A nanobody against a DUF2190 family protein

A leucine sits on one strand of the target, a DUF2190 family protein from an Anaerolineae bacterium, and every binding loop of the starting nanobody leans on it. The site also includes neighboring strands and loops near the end of the target's chain. Every structure described here, and every gain, loss or tie, is computed rather than measured.

Target sequence: MSDLNITAASVVPADTSTTIARGTAGGSITAGQVVYADPADNYRIKPAQATDEDEANNVVGIALNGAYSGQPIAYATSGDVTFNSAFTAASLYVLSGENAGGIAPSADLDDSTNTWYGVVLGIATSATNLRLGITKSGAKNP

Starting nanobody: EVQLVESGGGVVQPGGSLRLSCVASRIIYGQLFMAWYRQTPGNQRDWLATIISDEIIAYADSVKGRFTVSRDNAKNTVYLQMNSLRPEDTALYYCRDLLYGYWGQGTLVTVSS

Folding the sequences together gives this model.
């Protein structure tokens, strides 16, 4: 199991170039989780998991604060996001199929027993920073 | 799996330019997520550049301003434009698929008088 160990208190926009959107949480969220906007629930923001096609296709970004359902949530949509030291520089990261909101190394897509819908999140520019480049493939892992 | 074939290497004088190509046997998720590395004898492969979209690109400090990565998803091809080449750029150049980590066989670049 290769999901990154994210410390919510460490998660911040890396600089002023980070694009931040805001919404209403539709479930329990911690900072650093990958989130989607649920069209079936007034576009409320929820943790996304790669095993669900609708969640994967509606990923919008990385949560920047914790929230419970009904509370305000901010999330990064582009630019760089700073985390704890959880990344390998130069590596590609994807939405996890293991845990809702999880971030996984791209090699975890090579899972012969489980279906993941591919969502590329971005590249690590250092051990602490992810440069977002969210690509929603609409396709299952090979 | 993805098979990767690099080409475009050769012998060039200092200050010259080369354009390397990396052709992938197929494209996964409609996009190429690729990196370029190089290797000199007796050393580990050094990361040079990564591209995950036309706008999301990163370069190693040693090549910033001299090397440019680009891609053509319709041709399953990633390019490395290398300008202002120096003798220390002599190496075997590899592309790498970032999704699953496959490597090509490499293409040799020699920069010498």
């Amino acid at each position: 199991m290769s999901d990154l160990n994210i410390t919510a208190a460490s998660v911040v926009p890396a600089d002023t170039s980070t694009t931040i959107a805001r919404g209403t949480a539709g479930g329990s969220i911690t900072a650093g989780q990958v989130v989607y906007a649920d069209p079936a629930d007034n576009y409320r923001i929820k943790p996304a998991q790669a095993t669900d096609e609708d969640e994967a296709n509606n990923v919008v970004g990385i949560a920047l604060n914790g929230a419970y359902s009904g509370q305000p949530i901010a999330y990064a949509t582009s630019g760089d996001v700073t985390f704890n030291s959880a990344f390998t520089a130069a590596s590609l990261y994807v939405l996890s199929g293991e845990n809702a909101g999880g971030i996984a190394p791209s090699a975890d897509l090579d899972d012969s027993t489980n279906t993941w819908y591919g969502v590329v999140l971005g590249i690590a520019t250092s051990a602490t920073n992810l440069r977002l480049g969210i690509t929603k493939s609409g396709a299952k892992n090979p | 799996e993805v098979q990767l074939v690099e080409s475009g290497g050769g012998v060039v004088q200092p200050g010259g330019s080369l354009r390397l190509s990396c052709v992938a046997s197929r494209i996964i998720y409609g996009q190429l997520f690729m990196a370029w590395y190089r290797q000199t004898p007796g050393n580990q492969r050094d990361w040079l550049a990564t591209i995950i979209s036309d706008e999301i690109i990163a370069y190693a400090d040693s090549v910033k301003g001299r090397f440019t990565v680009s891609r053509d998803n319709a041709k399953n091809t990633v390019y490395l434009q290398m300008n202002s080449l120096r003798p220390e750029d002599t190496a075997l150049y590899y592309c790498r698929d970032l999704l699953y980590g496959y490597w090509g066989q490499g293409t040799l670049v020699t920069v010498s008088s």

Residues are numbered sequentially along each chain, without an antibody numbering scheme. The leucine is target Leu92, touched by the nanobody's Phe33 in CDR1, Ile52 in CDR2, and Leu98 and Leu99 in CDR3. All changes are in the nanobody. Each mutant is built on the running best and compared with it, and its changes carry forward only if it takes that place.

1. What happens with phenylalanine in place of Tyr29 and leucine in place of Ile56? Prediction: the pair is expected to hurt. In CDR1, the ring at position 29 loses its hydroxyl but still rests on target Leu109, Gly118, Ser137 and Ala139. In CDR2, Leu56 keeps contact with target Arg131 and Gly133, but neighboring Ile57 loses its backbone hydrogen bond to Arg131. The altered branching may shift that stretch of backbone.

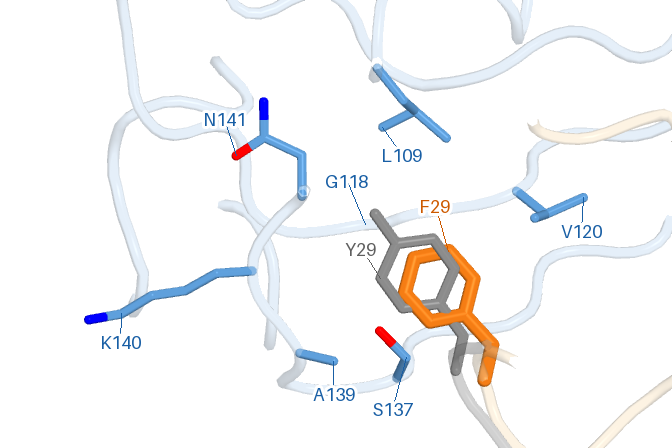
Phenylalanine (orange) in place of Tyr29 (gray), with target residues including Leu109, Gly118, Ser137 and Ala139 in blue. In every panel, a dashed line is a polar contact in that particular model; the text goes by what most predictions agree on, which may be fewer bonds.

2. What about leucine in place of Ile52 and tryptophan in place of Tyr100? Prediction: this mutant is predicted to bind more weakly. Position 52 still meets target Leu92, Gly122 and Ile123, and position 100 in CDR3 still meets target Leu109, Asp110 and Pro142. However, the nanobody's Leu99 loses its backbone hydrogen bond to target Ser106, perhaps because the larger ring next door nudges the loop.

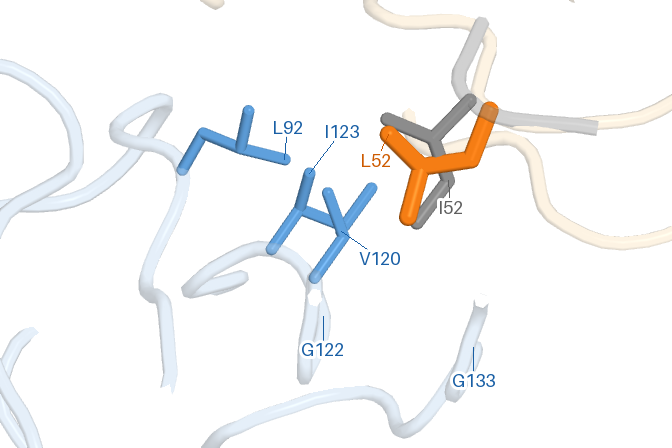
Leucine in place of Ile52, beside target Leu92, Gly122 and Ile123.

3. How does CDR3 fare with glutamine in place of Leu98 and serine in place of Leu99? Prediction: predicted affinity is much lower. Both leucines cover target Leu92 and hydrogen bond through their backbones to target Ser106. Polar side chains probably make a poor cover for that hydrophobic spot, although the mutant's position on the target is too uncertain to show it.

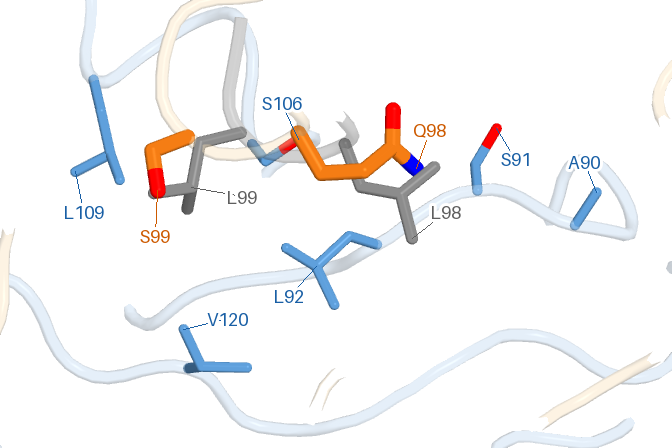
Glutamine and serine in place of Leu98 and Leu99, near target Leu92, Ser106 and Leu109.

4. What follows from valine in place of Ile52 and isoleucine in place of Leu98? Prediction: the mutant is expected to be a weaker binder. Both original residues touch target Leu92, and both replacements remain hydrophobic, so length and branching may matter here too. No dependable model of the new contacts is available to check this.

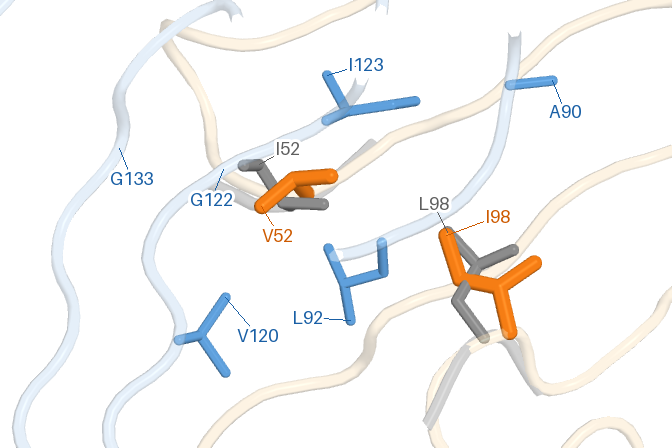
Valine in place of Ile52 and isoleucine in place of Leu98, with target Ala90, Leu92 and Ile123.

5. What is the effect of phenylalanine in place of Tyr29, arginine in place of Gln31, isoleucine in place of Phe33 and methionine in place of Ile52? Prediction: together they are predicted to destabilize the complex. In the running best, Gln31 touches target Thr135, while Phe33 spans target Leu92, Val120 and Thr135. Losing that broad ring could be costly, but the mutant cannot be placed reliably and no single change can be blamed.

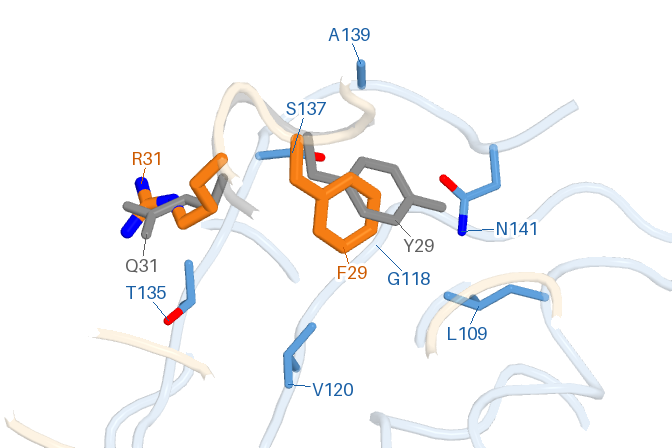
Phenylalanine in place of Tyr29 and arginine in place of Gln31, near target Leu109, Thr135 and Ser137.

6. How does CDR2 respond to glycine in place of Glu55 and threonine in place of Ile57? Prediction: the mutant is predicted to bind much more tightly, and becomes the running best. Position 55 has no lasting target contact before or after, and Thr57 keeps the backbone hydrogen bond to target Arg131. The new contacts come from the nanobody's Ser53, which now sits against target Gly133 and hydrogen bonds to its backbone and to target Thr135. Glycine's flexibility may let the loop settle closer, though the two changes are not tested separately.

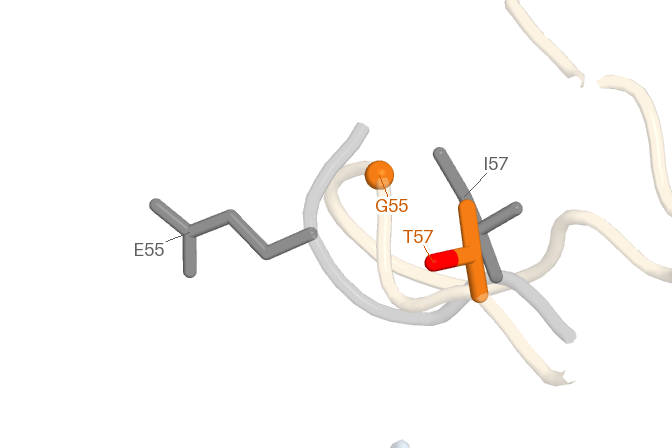
Threonine in place of Ile57 and glycine in place of Glu55, with no target residue near enough to draw.

7. What comes of glutamate in place of Tyr29, leucine in place of Gln31, serine in place of Thr50 and histidine in place of Leu98? Prediction: the set is expected to hurt badly. Glu29 gives up the ring's contacts with target Gly118, Ser137 and Ala139, and the smaller Ser50 only grazes target Ile123, where threonine rests. Leu31 reaches target Ser137, and His98 keeps leucine's contacts. Lost packing is a likely cost, as is a polar ring against target Leu92.

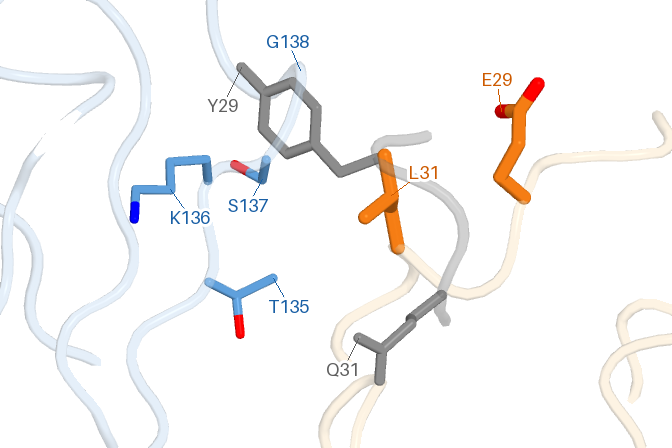
Glutamate in place of Tyr29 and leucine in place of Gln31 near target Thr135 and Ser137, with the old nanobody laid onto the new pose.

8. What about phenylalanine in place of Tyr29, aspartate in place of Gln31, and prolines in place of Ser53 and Thr57? Prediction: predicted affinity is far lower. No trustworthy arrangement of the complex emerges. Proline lacks both serine's hydroxyl and a backbone amide hydrogen, so it could remove Ser53's hydrogen bonds and disrupt the backbone bond from position 57 to target Arg131.

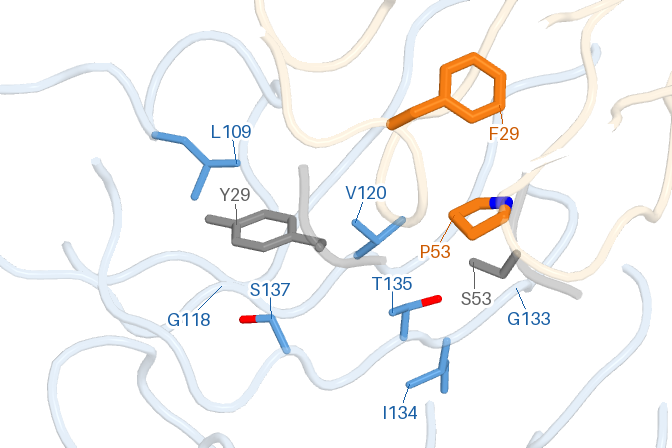
Phenylalanine in place of Tyr29 and proline in place of Ser53, laid onto the earlier design's pose near target Leu109, Gly133 and Thr135.

9. What do glutamine in place of Tyr29 and tyrosine in place of Ile52 do? Prediction: they are predicted to destabilize the complex greatly. Position 29 loses the ring that lies on target Gly118, Ser137 and Ala139, while tyrosine may be too bulky for isoleucine's spot against target Gly122 and Ile123. Both ideas rest on the old contacts, since the new ones are uncertain.

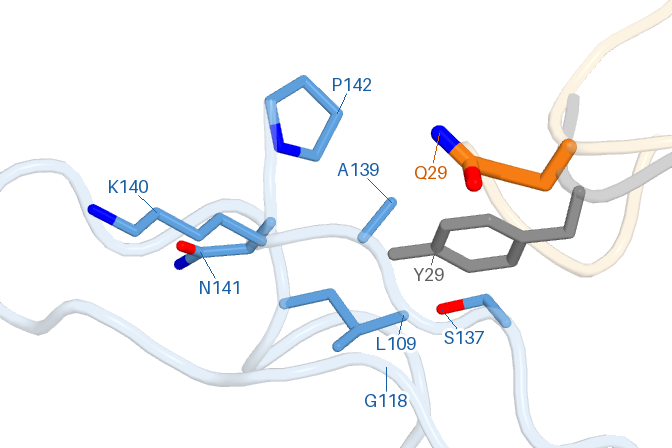
Glutamine in place of Tyr29, laid onto the earlier design's pose beside target Gly118, Ser137 and Ala139.

10. How does the nanobody fare with aspartate in place of Thr50, proline in place of Ser53, valine in place of Ala58 and methionine in place of Leu99? Prediction: it is expected to be a weaker binder. Val58 sits more firmly on target Ile123 and Thr125, and Met99 extends beyond target Leu92 to Leu109 and Val120. But Ser53's hydrogen bonds disappear, and Asp50 sets a charge against the target's hydrophobic Ile123, which may outweigh the added packing.

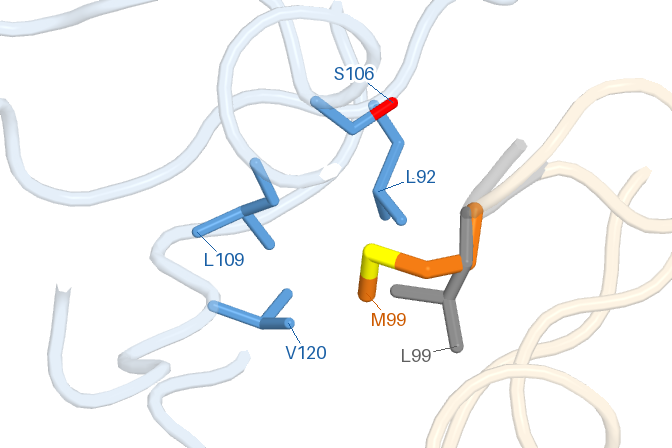
Methionine in place of Leu99, with target Leu92, Ser106, Leu109 and Val120.

11. What happens with phenylalanine in place of Tyr29 and asparagine in place of Ile56? Prediction: the mutant is predicted to bind far more weakly. Ile56 lies against target Arg131, and asparagine may fit there less well, while phenylalanine again removes the hydroxyl at position 29. Without a settled model of the complex, contacts cannot explain the size of the drop.

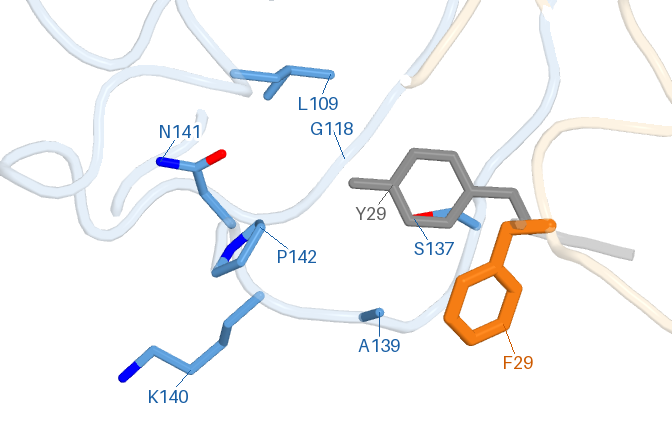
Phenylalanine in place of Tyr29, near target Gly118, Ser137, Ala139 and Pro142.

12. What results from tryptophan in place of Tyr29 and proline in place of Ser53? Prediction: predicted affinity is higher, and both changes enter the running best. Trp29 keeps target Gly118 and Ser137 and trades Ala139 for Leu109. Pro53 forfeits serine's hydrogen bonds and Ile52 leaves target Gly122, but Ile56 gains target Gly133 and Ala58 gains target Ile123. The wider ring and repacked CDR2 plausibly repay the lost bonds. This proline also appears in mutants 8 and 10, so their losses may owe more to its companions.

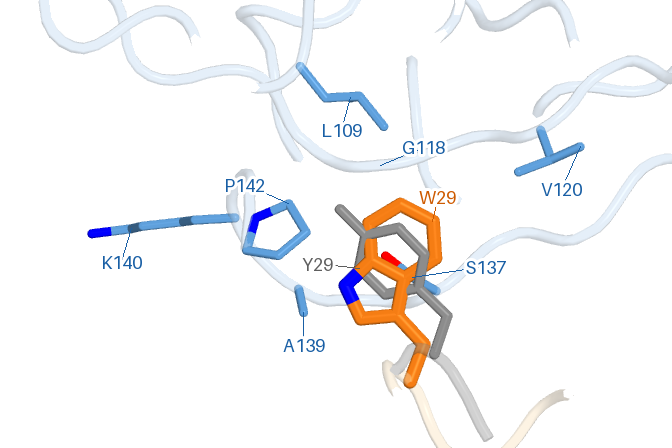
Tryptophan in place of Tyr29, beside target Leu109, Gly118, Ser137 and Lys140.

13. What about arginine in place of Gln31, threonines in place of Asp54 and Ile56, and leucine in place of Tyr100? Prediction: the set is expected to help, and joins the running best. Arg31 lies against target Thr135, which glutamine only brushes, and position 54 gains a steady contact with target Gly133. Thr56, branched like isoleucine but carrying a hydroxyl, stays on target Arg131 and adds a hydrogen bond to the backbone of target Leu132. Leu100 keeps target Pro142, while Trp29 gains target Ala139 and a hydrogen bond to the backbone of target Lys140. Any of these could contribute.

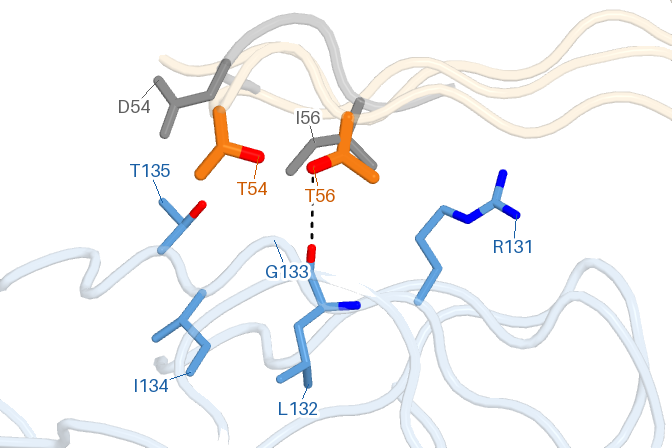
Threonines in place of Ile56 and Asp54, with target Arg131, Leu132 and Gly133.

14. What is the effect of isoleucine in place of Phe33 and aspartate in place of Thr54? Prediction: predicted affinity is lower. Ile33 holds target Leu92 but no longer reaches Val120 or Thr135. Asp54 stays on target Gly133, yet Thr56 loses its hydrogen bond to target Leu132. The nanobody's Trp29 and Pro53 pick up target Val120, apparently without making up the difference.

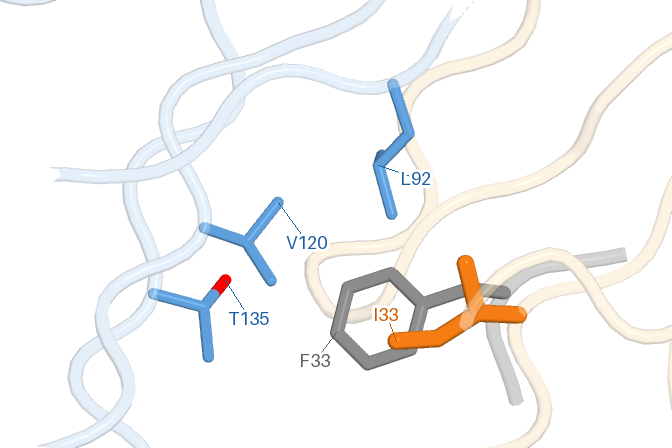
Isoleucine in place of Phe33, with target Leu92, Val120 and Thr135.

15. What do asparagine in place of Ile28 and isoleucine in place of Phe33 do in CDR1? Prediction: the mutant is expected to be a far weaker binder. Ile28 rests on target Pro142, so the pair probably erodes hydrophobic contact both there and around target Val120. The mutant's own contacts cannot be assigned with confidence.

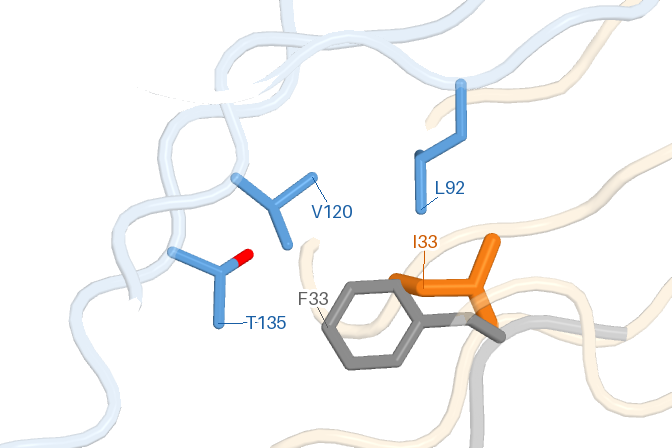
Isoleucine in place of Phe33, near target Leu92, Val120 and Thr135.

16. What comes of lysine in place of Arg31 and aspartate in place of Thr54? Prediction: predicted affinity is about the same, and the running best stands. Lysine, also long and positive, keeps target Thr135, and Asp54 keeps target Gly133. Thr56 again loses its hydrogen bond, with no evident cost, which suggests that losing Phe33 is the main problem in mutant 14.

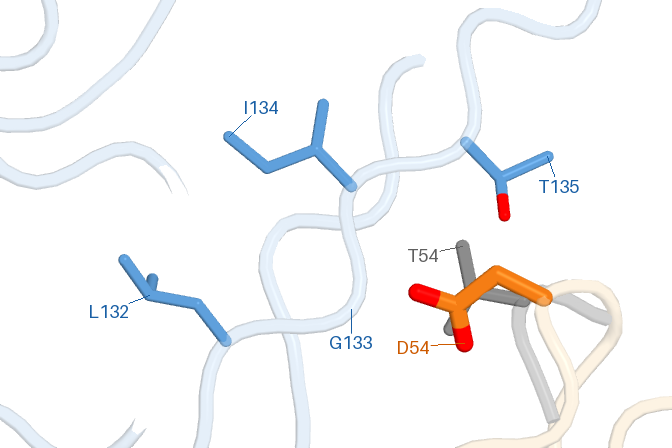
Aspartate in place of Thr54, beside target Leu132, Gly133 and Thr135.

The overall best is mutant 13, which differs from the start at Trp29, Arg31, Pro53, Thr54, Gly55, Thr56, Thr57 and Leu100. It is predicted to bind far more tightly than the starting nanobody, and its interface is modelled with confidence.

Final nanobody: EVQLVESGGGVVQPGGSLRLSCVASRIIWGRLFMAWYRQTPGNQRDWLATIIPTGTTAYADSVKGRFTVSRDNAKNTVYLQMNSLRPEDTALYYCRDLLLGYWGQGTLVTVSS

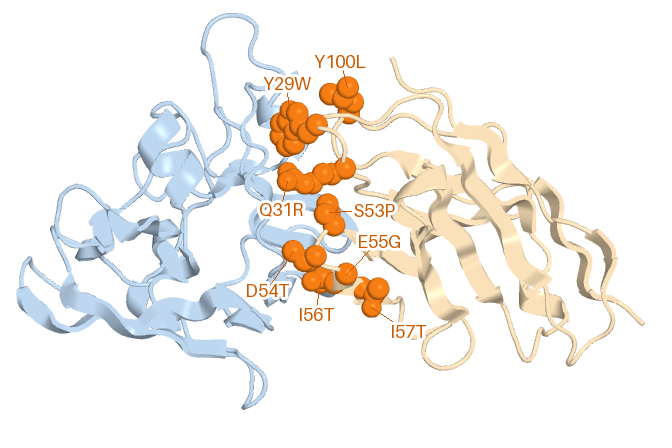
The whole final complex, with the target pale blue, the nanobody pale orange and side chains that differ from the start as orange spheres.

What does this target want from a binder? Changes always come in groups here, so preferences at single positions are inferences. The predictions favor a hydrophobic cover for target Leu92, made of the nanobody's Phe33, Leu98 and Leu99. They also favor a large aromatic ring that can donate a hydrogen bond at position 29, with tryptophan spanning target Leu109 and the loop from Ser137 to Pro142. The nanobody's nonpolar Ile28 and Leu100 meet that same proline, and either arginine or lysine at position 31 suits target Thr135.

In CDR2, the predictions favor a loop lying close along target Arg131 to Thr135, with isoleucine at 52, glycine at 55, a branched threonine or isoleucine at 56, and the backbone hydrogen bond from Thr57 intact. They disfavor combinations that remove the ring at 29 or 33, put phenylalanine at 29, reshape Ile52, place proline at 57, or bring polar side chains against target Leu92 or a charge against target Ile123.